Client: The target is a type IV secretion system protein from an unclassified Bartonella: MRNWLIGARTVYVDMRAEQDLINQTYSMTLPQSPAYRMLVEYHQQNDPYSRSANETVEVQVNAVIAISDDTWQIEWTETTRARTGAVNETKLWQATATVILATPKTEQQMMSNPIGLFVKQFAWTPRL

The starting binder is a nanobody: QVQLQESGGGLVQAGGSLRLSCAASGRTFTIEAVGWFRQAPGKEREFVAAILWRGSSTNYADSVKGRFTISRDNAKNTVYLQMNSLKPEDTAVYYCAALALDPGGRRKSYWGQGTQVTVSS

A model of the two together, with the target as the first chain:
């Protein structure tokens, strides 16, 4: 859960590092699911490659809490910095994420996610 | 680190049963899920079954559905694979794997050393 969230929300200046994070998050997101659709929509409206021209976002995960059999709560802090390094915003966030076990089908999934644990649904919201 | 130790393998006749165990130990960690995999000689490793650590959600390969059952005992940090109606094509080395957070908070897969299952006709 932690790595899925970090990959979804982090904005690096280095485009290759950013692409690697994004690819890892999508590899842990269930294809054709509400989570996949939401993540695609989020990144279309908040394109990390365009954002990196003006800012970075650093993610510090504060808590990962199992709240039911298949649902996790994640709490984190985002620090948004200008390209100068000045802090523009520090914001607390929380999310719930529902996971499912599904058979890995590709060689890449077998290597990176052999157990087949995927996020199928999530919701996140700022706090304070 | 998470350490995994499989047990319960052996030789059995077709139609027989075996129960594999995977005991997890090590430093402080959060296990998210545990799975069983197998590798027959000359073949690639294949998924068999998986279970969530905190729930009853499971997944099985089509080739074992209805014959194999994965379960867990969180008090013993152990996952089981009950294998019934065994066939010669189930012959393989069976591996346990865990998906867990390491002390640095990174999600990693940890693997056991494997246990041999041989099903004779």
């Amino acid at each position: 859960m932690r790595n899925w969230l970090i990959g979804a929300r982090t904005v690096y200046v280095d485009m290759r590092a950013e692409q690697d994070l994004i690819n890892q998050t999508y590899s842990m997101t269930l294809p054709q699911s509400p989570a996949y659709r939401m993540l695609v929509e989020y990144h279309q409206q908040n394109d990390p490659y365009s954002r990196s021209a003006n800012e970075t976002v650093e993610v510090q995960v504060n808590a990962v809490i199992a709240i039911s059999d298949d649902t996790w709560q994640i709490e984190w802090t985002e620090t948004t910095r200008a390209r100068t390094g000045a802090v523009n915003e520090t914001k607390l966030w929380q999310a719930t994420a529902t996971v499912i076990l599904a058979t890995p089908k590709t060689e890449q999934q077998m290597m990176s996610n052999p157990i087949g644990l995927f996020v199928k649904q999530f919701a996140w919201t700022p706090r304070l | 680190q998470v350490q995994l130790q499989e047990s319960g393998g052996g030789l059995v006749q077709a139609g027989g049963s075996l129960r594999l165990s995977c005991a997890a130990s090590g430093r402080t960690f959060t296990i998210e899920a545990v799975g069983w995999f197998r590798q027959a000689p000359g073949k690639e490793r294949e998924f068999v079954a998986a279970i969530l650590w905190r729930g009853s959600s499971t997944n099985y390969a089509d080739s074992v559905k209805g014959r194999f059952t994965i379960s867990r005992d969180n008090a013993k940090n152990t996952v089981y694979l009950q294998m019934n109606s065994l066939k010669p094509e189930d012959t393989a080395v069976y591996y346990c794997a865990a998906l867990a957070l390491d002390p640095g908070g990174r999600r990693k897969s940890y693997w056991g050393q494997g246990t041999q299952v041989t099903v004779s006709s």

Where do they meet?

Consultant: Numbering runs sequentially along each chain, without an antibody scheme. The target offers a nonpolar patch around Leu101, Pro114, Ile115 and Leu117, met by the binder's Phe37, Ala50, Leu52 and Leu99. Binder Glu32, Asn59 and Gly105 add hydrogen bonds to target Met1, Thr103 and Arg2, respectively. All structures and outcomes here are computed, not measured, and may be mistaken.

Client: The first round is S109Y in CDR3, where the serine only grazes target Pro114. What happens?

Consultant: The design is more likely to bind, by the model, and becomes the parent sequence, the base for further replacements. Tyr109 lies against target Asn113, Pro114 and Ile115 and hydrogen-bonds to Asn113. Its ring probably covers surface that serine cannot reach.

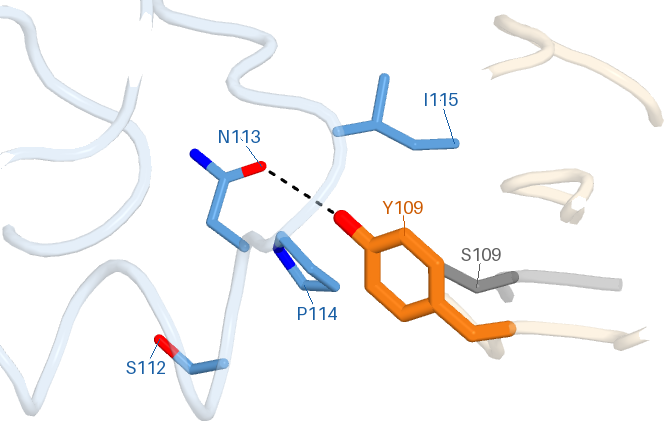
S109Y beside target Ser112, Asn113, Pro114 and Ile115, with the old side chain gray, the new one orange and target residues blue. Throughout, dashed lines are the polar contacts of just the one model drawn; the text goes by what most predictions agree on, which may be fewer bonds.

Client: What about N59L/R106T? Asn59 in CDR2 rests on target Leu101 and Ala102 and hydrogen-bonds to Thr103, while Arg106 in CDR3 brushes target Asn3.

Consultant: That is inferior by the score, so the parent sequence stays. Leu59 touches the same three residues without the hydrogen bond, Thr106 has no lasting contact, and binder Arg107 leaves target Met28. The missing bond may matter, though either replacement could be responsible.

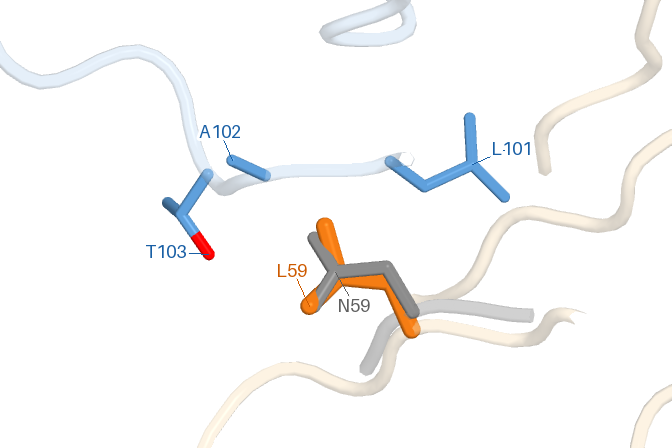
N59L beside target Leu101, Ala102 and Thr103.

Client: And E32G/R106L? Glu32 in CDR1 hydrogen-bonds to the backbone of target Met1, and Arg106 still skims target Asn3.

Consultant: By the model, binding is less likely, and both are dropped. Neither new residue keeps steady contact with the target. Losing the glutamate's bond is a plausible cost, but it cannot be separated from losing the arginine.

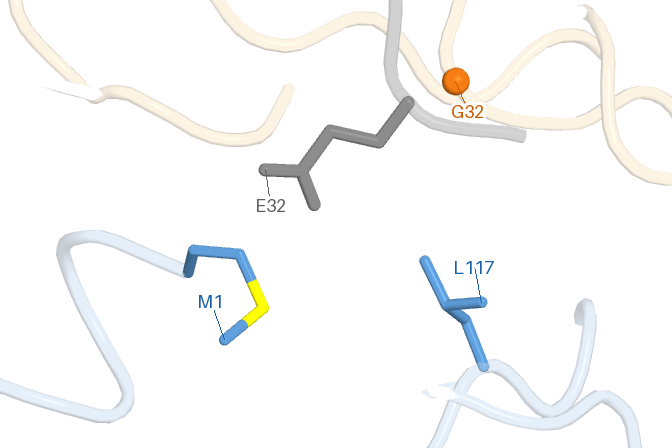
E32G with target Met1 and Leu117.

Client: Gly55 in CDR2 just reaches target Asp69. How does G55F fare?

Consultant: It is about level by the score and is not kept. Phe55 lies against target Ala66, Ser68 and Asp69. Elsewhere, binder Ala33 gains target Ile115 while binder Leu99 loses target Leu117, so gains and losses may cancel.

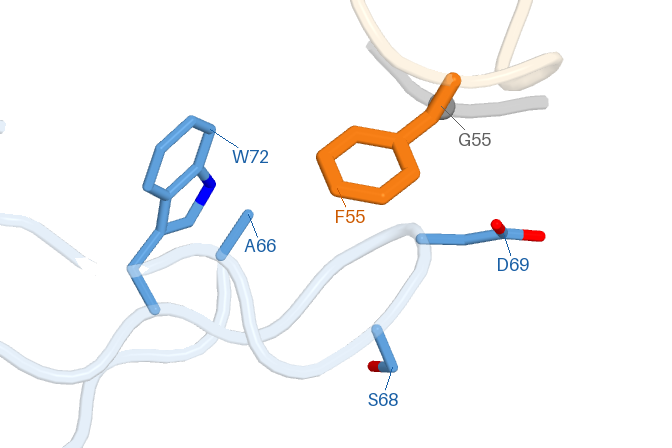
G55F with target Ala66, Ser68, Asp69 and Trp72.

Client: G55S/S56R changes that glycine along with Ser56, which hydrogen-bonds to target Asp69. What follows?

Consultant: The model finds it about as likely to bind, and the parent sequence stands. Ser55 touches Asp69, but Arg56 finds no steady partner, despite its opposite charge. Binder Ala33 and Phe47 gain contacts while binder Leu99 and Arg107 lose some, perhaps another even trade.

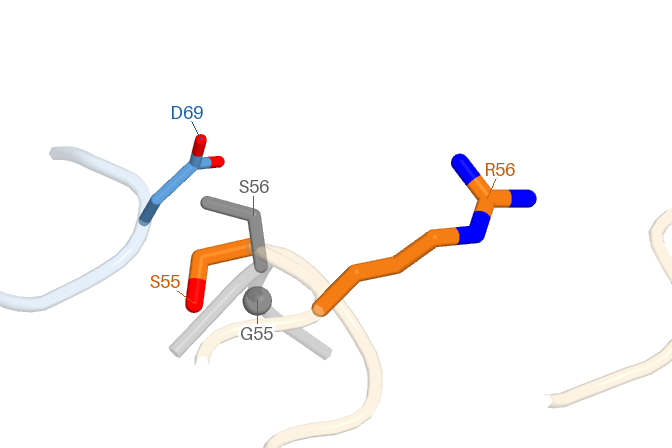
G55S/S56R beside target Asp69.

Client: What of T58L/Y109F? Thr58 in CDR2 grazes target Leu101, and Tyr109 covers target Asn113 through Ile115, bonding to Asn113.

Consultant: The pair is inferior by the score and is set aside. Leu58 remains peripheral, and Phe109 keeps target Pro114 and Ile115 but loses Asn113. Binder Ser57 gains a bond to the backbone of target Leu101. The missing hydroxyl may contribute to the decline, although Leu58 could too.

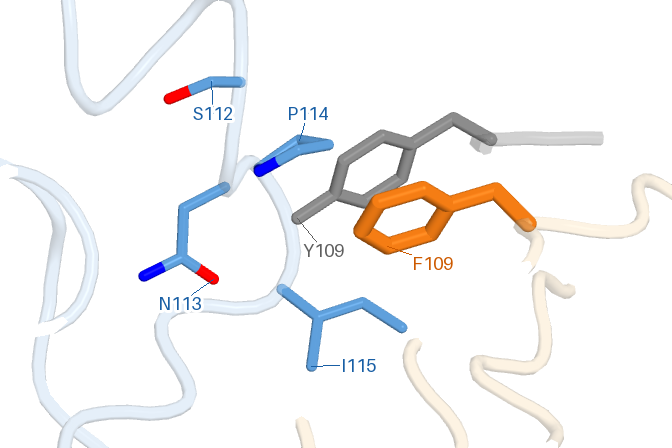
Y109F with target Ser112, Asn113, Pro114 and Ile115.

Client: Gly35 in CDR1 lightly touches target Ile115. What does G35V do?

Consultant: It makes binding far less likely, by the model, so glycine stays. No reliable pose emerges, leaving no contacts to interpret. A branched side chain probably crowds Ile115 or disturbs the nanobody's own packing.

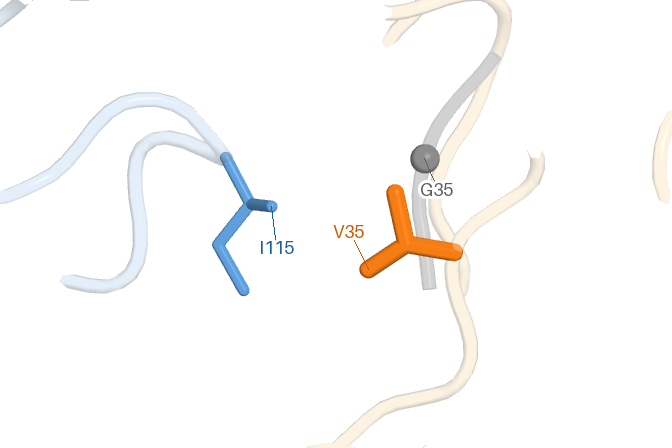
G35V beside target Ile115.

Client: A100G/G104A alters two CDR3 residues, neither in steady contact with the target. How does it compare?

Consultant: It is superior by the score, and both enter the parent sequence. Gly100 and Ala104 make no lasting contact either, so the contacts do not explain the gain. A change in the loop's preferred shape is one possibility.

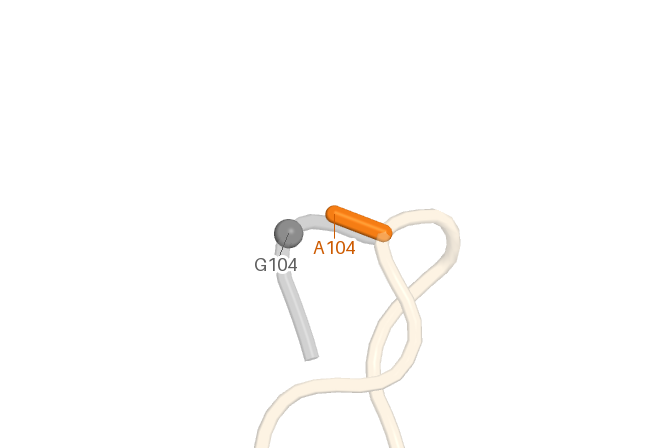
G104A, with no target residue near enough to draw.

Client: And N59D, at the asparagine that meets target Leu101 and Ala102 and bonds to Thr103?

Consultant: The model rates it less likely to bind, and asparagine remains. Asp59 preserves those contacts and even adds a bond to the Thr103 backbone, so contacts alone do not account for this. Stripping water from a charged group beside a leucine may cost more than the bond returns.

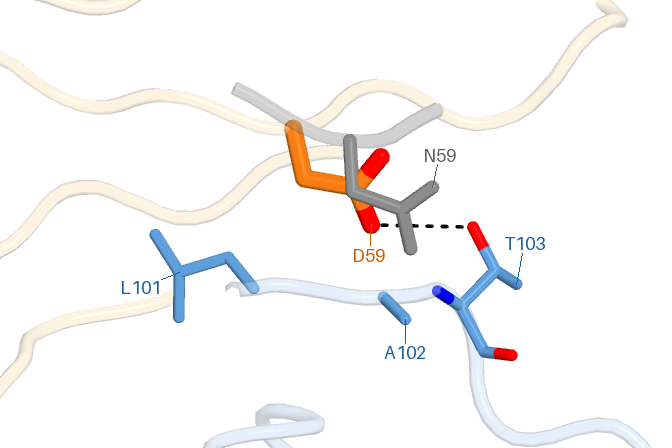
N59D with target Leu101, Ala102 and Thr103.

Client: Next is R54E/R107G. Arg54 in CDR2 now skims target Ala66 and Trp72. Arg107 in CDR3 lies against target Asn3 and Met28 and bonds to the backbone of Ser112.

Consultant: This design is more likely to bind, by the model, and becomes the parent sequence. Glu54 keeps the same light contacts, and the Gly107 backbone hydrogen-bonds to target Asn3. Binder Ala33 gains target Ile115, while binder Ala50 and Leu99 lose target Leu101 and Leu117, respectively. The loop may settle better, or less positive charge may suit a site containing target Arg2, but neither replacement can take the credit alone.

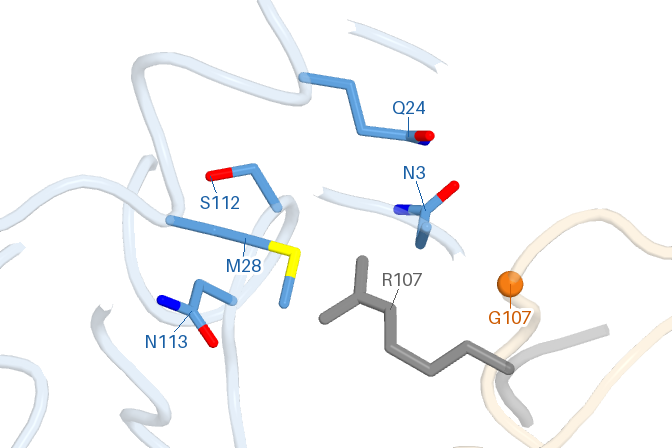
R107G with target Asn3, Gln24, Met28, Ser112 and Asn113.

Client: How about G35V/L52V? Gly35 brushes target Ile115, and Leu52 in CDR2 sits against target Trp72 and Leu101.

Consultant: By the score it is far inferior, and it is discarded. Again the binder cannot be placed with confidence. Val35 did this alone, so it is probably sufficient here, and the effect of shortening Leu52 remains unknown.

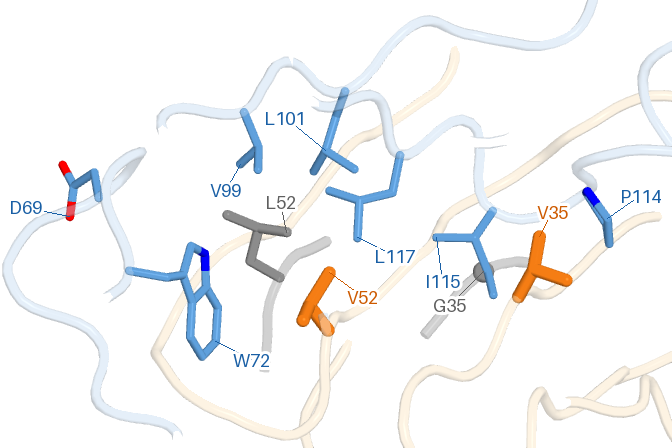
G35V/L52V with target residues including Trp72, Leu101 and Ile115.

Client: And N59Y/L99D? Asn59 still meets target Leu101, Ala102 and Thr103, while Leu99 in CDR3 grazes target Met28, Ile115 and Leu117.

Consultant: Binding becomes far less likely, by the model, and the parent sequence holds. Tyr59 now touches target Leu117, and Asp99 only brushes target Asn3. Binder Glu32 gains target Arg2, and binder Ala33 loses target Ile115. The changed partners suggest a shifted binder, perhaps from bulk at 59, charge near the nonpolar patch, or both.

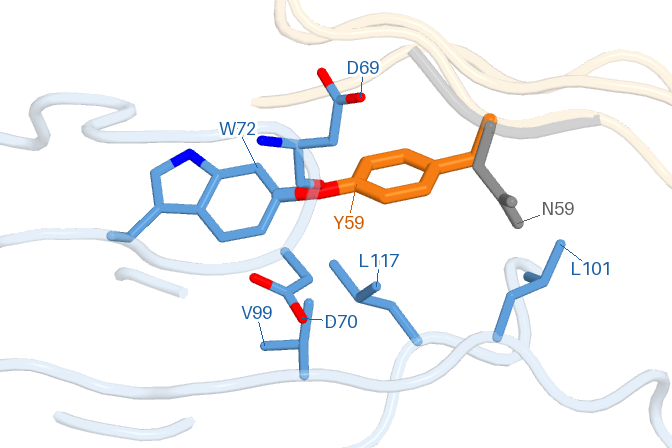
N59Y, with the old binder laid onto the new pose, near target residues including Trp72, Leu101 and Leu117.

Client: In T30G/G55T, Thr30 in CDR1 has no steady partner, and Gly55 skims target Ser68 and Asp69. What is the result?

Consultant: It comes out superior by the score, and both are carried forward. The Gly30 backbone hydrogen-bonds to target Arg2, and Thr55 rests on target Asp69. Binder Ser56 and Tyr109 lose their bonds to target Asp69 and Asn113, so those appear dispensable here. Glycine may let CDR1 turn toward Arg2, though Thr55 may contribute as well.

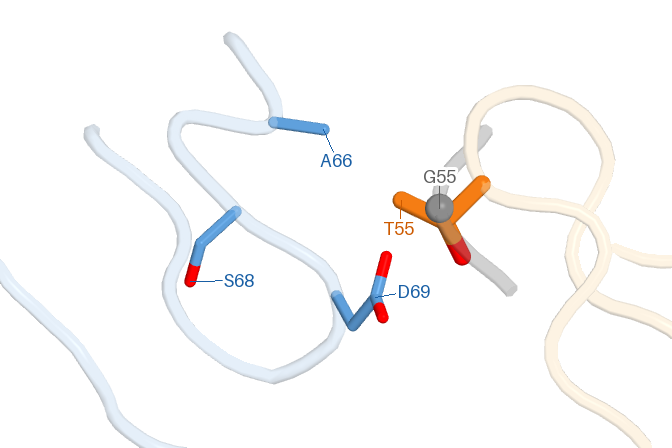
G55T beside target Ala66, Ser68 and Asp69.

Client: What about G30F/Y109F? Gly30 has that bond to target Arg2, and Tyr109 covers target Pro114 and Ile115.

Consultant: The model makes this far less likely to bind, so neither is kept. Phe30 has no steady contact, binder Glu32 loses a salt bridge to target Arg2, and binder Ala33 leaves target Ile115, although binder Leu52 gains target Leu117. Phe109 covers target Asn113 through Ile115. That points toward disruption of CDR1, but Y109F also appeared in an earlier inferior pair and may share the blame.

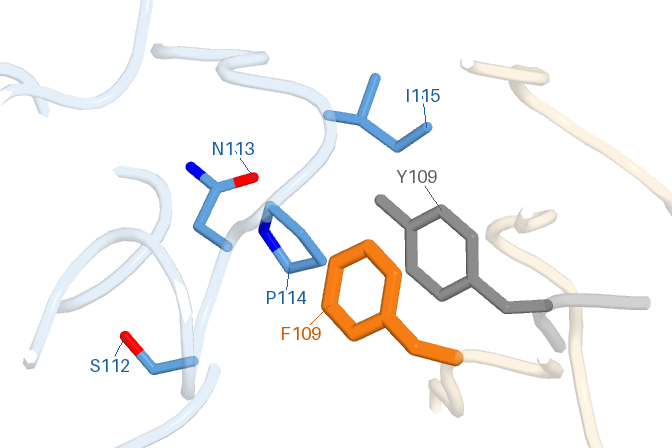
Y109F beside target Ser112, Asn113, Pro114 and Ile115.

Client: And T55K/R106K? Thr55 touches target Asp69, and Arg106 now hydrogen-bonds to target Tyr12.

Consultant: This round is inferior by the score, leaving the parent sequence unchanged. Lys55 spreads over target Ala66, Ser68, Asp69 and Trp72 and bonds to the Ser68 backbone, while Lys106 trades Tyr12 for target Leu21. Binder Tyr109 regains target Asn113, but binder Gly30 and Glu32 lose their hydrogen bond and salt bridge to target Arg2. Those polar losses may outweigh the added contact.

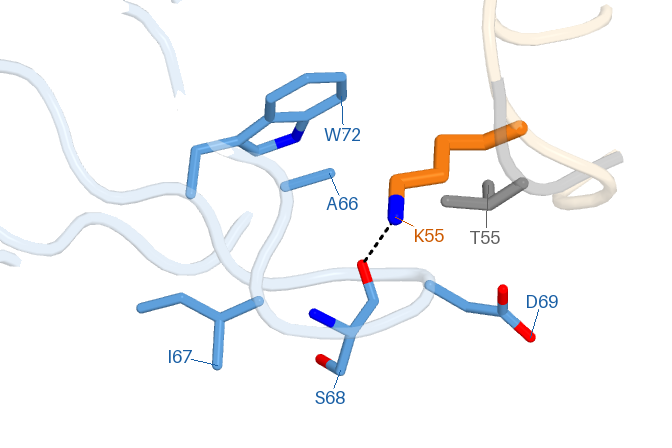
T55K with target Ala66, Ile67, Ser68, Asp69 and Trp72.

Client: Which design is best overall?

Consultant: The one carrying T30G/R54E/G55T/A100G/G104A/R107G/S109Y. By the model, it is far more likely to bind than the start, and its interface is confidently predicted, although binder Glu44 sits near the like-charged target Glu107. Its sequence is: QVQLQESGGGLVQAGGSLRLSCAASGRTFGIEAVGWFRQAPGKEREFVAAILWETSSTNYADSVKGRFTISRDNAKNTVYLQMNSLKPEDTAVYYCAALGLDPAGRGKYYWGQGTQVTVSS

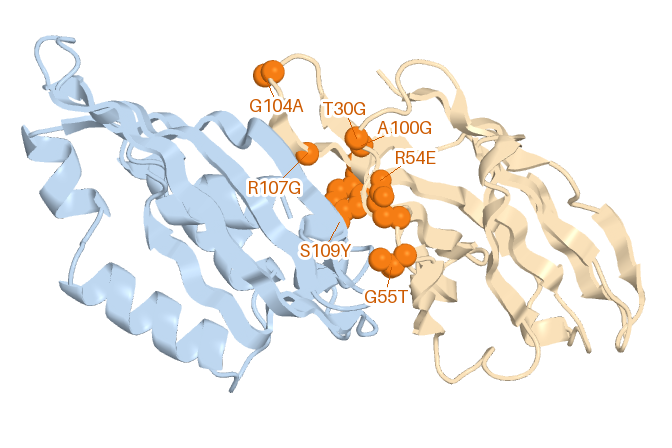
The whole final complex, with the target pale blue, the binder pale orange and side chains that differ from the start as orange spheres.

Client: So what does this target want from a binder?

Consultant: The predictions favor aromatic cover over target Pro114 and Ile115, supplied by binder Tyr109 and the framework's Phe37, Phe47 and Trp111. Around target Leu101 and Thr103, they favor nonpolar contact from binder Leu52 and a neutral hydrogen-bonding amide at 59.

At the target's N-terminus, the favored design holds Arg2 through binder Gly30's backbone and Glu32's negative charge. Binder Gly107 and Arg106 bond to target Asn3 and Tyr12, respectively, though the evidence for all four positions comes from paired replacements.

The predictions argue against valine in place of Gly35, aspartate at 59 and, less certainly, large nonpolar side chains at 30 or 59 and charge at 99. Position 55 accommodates several side chains, but extra contact there does not by itself improve predicted binding.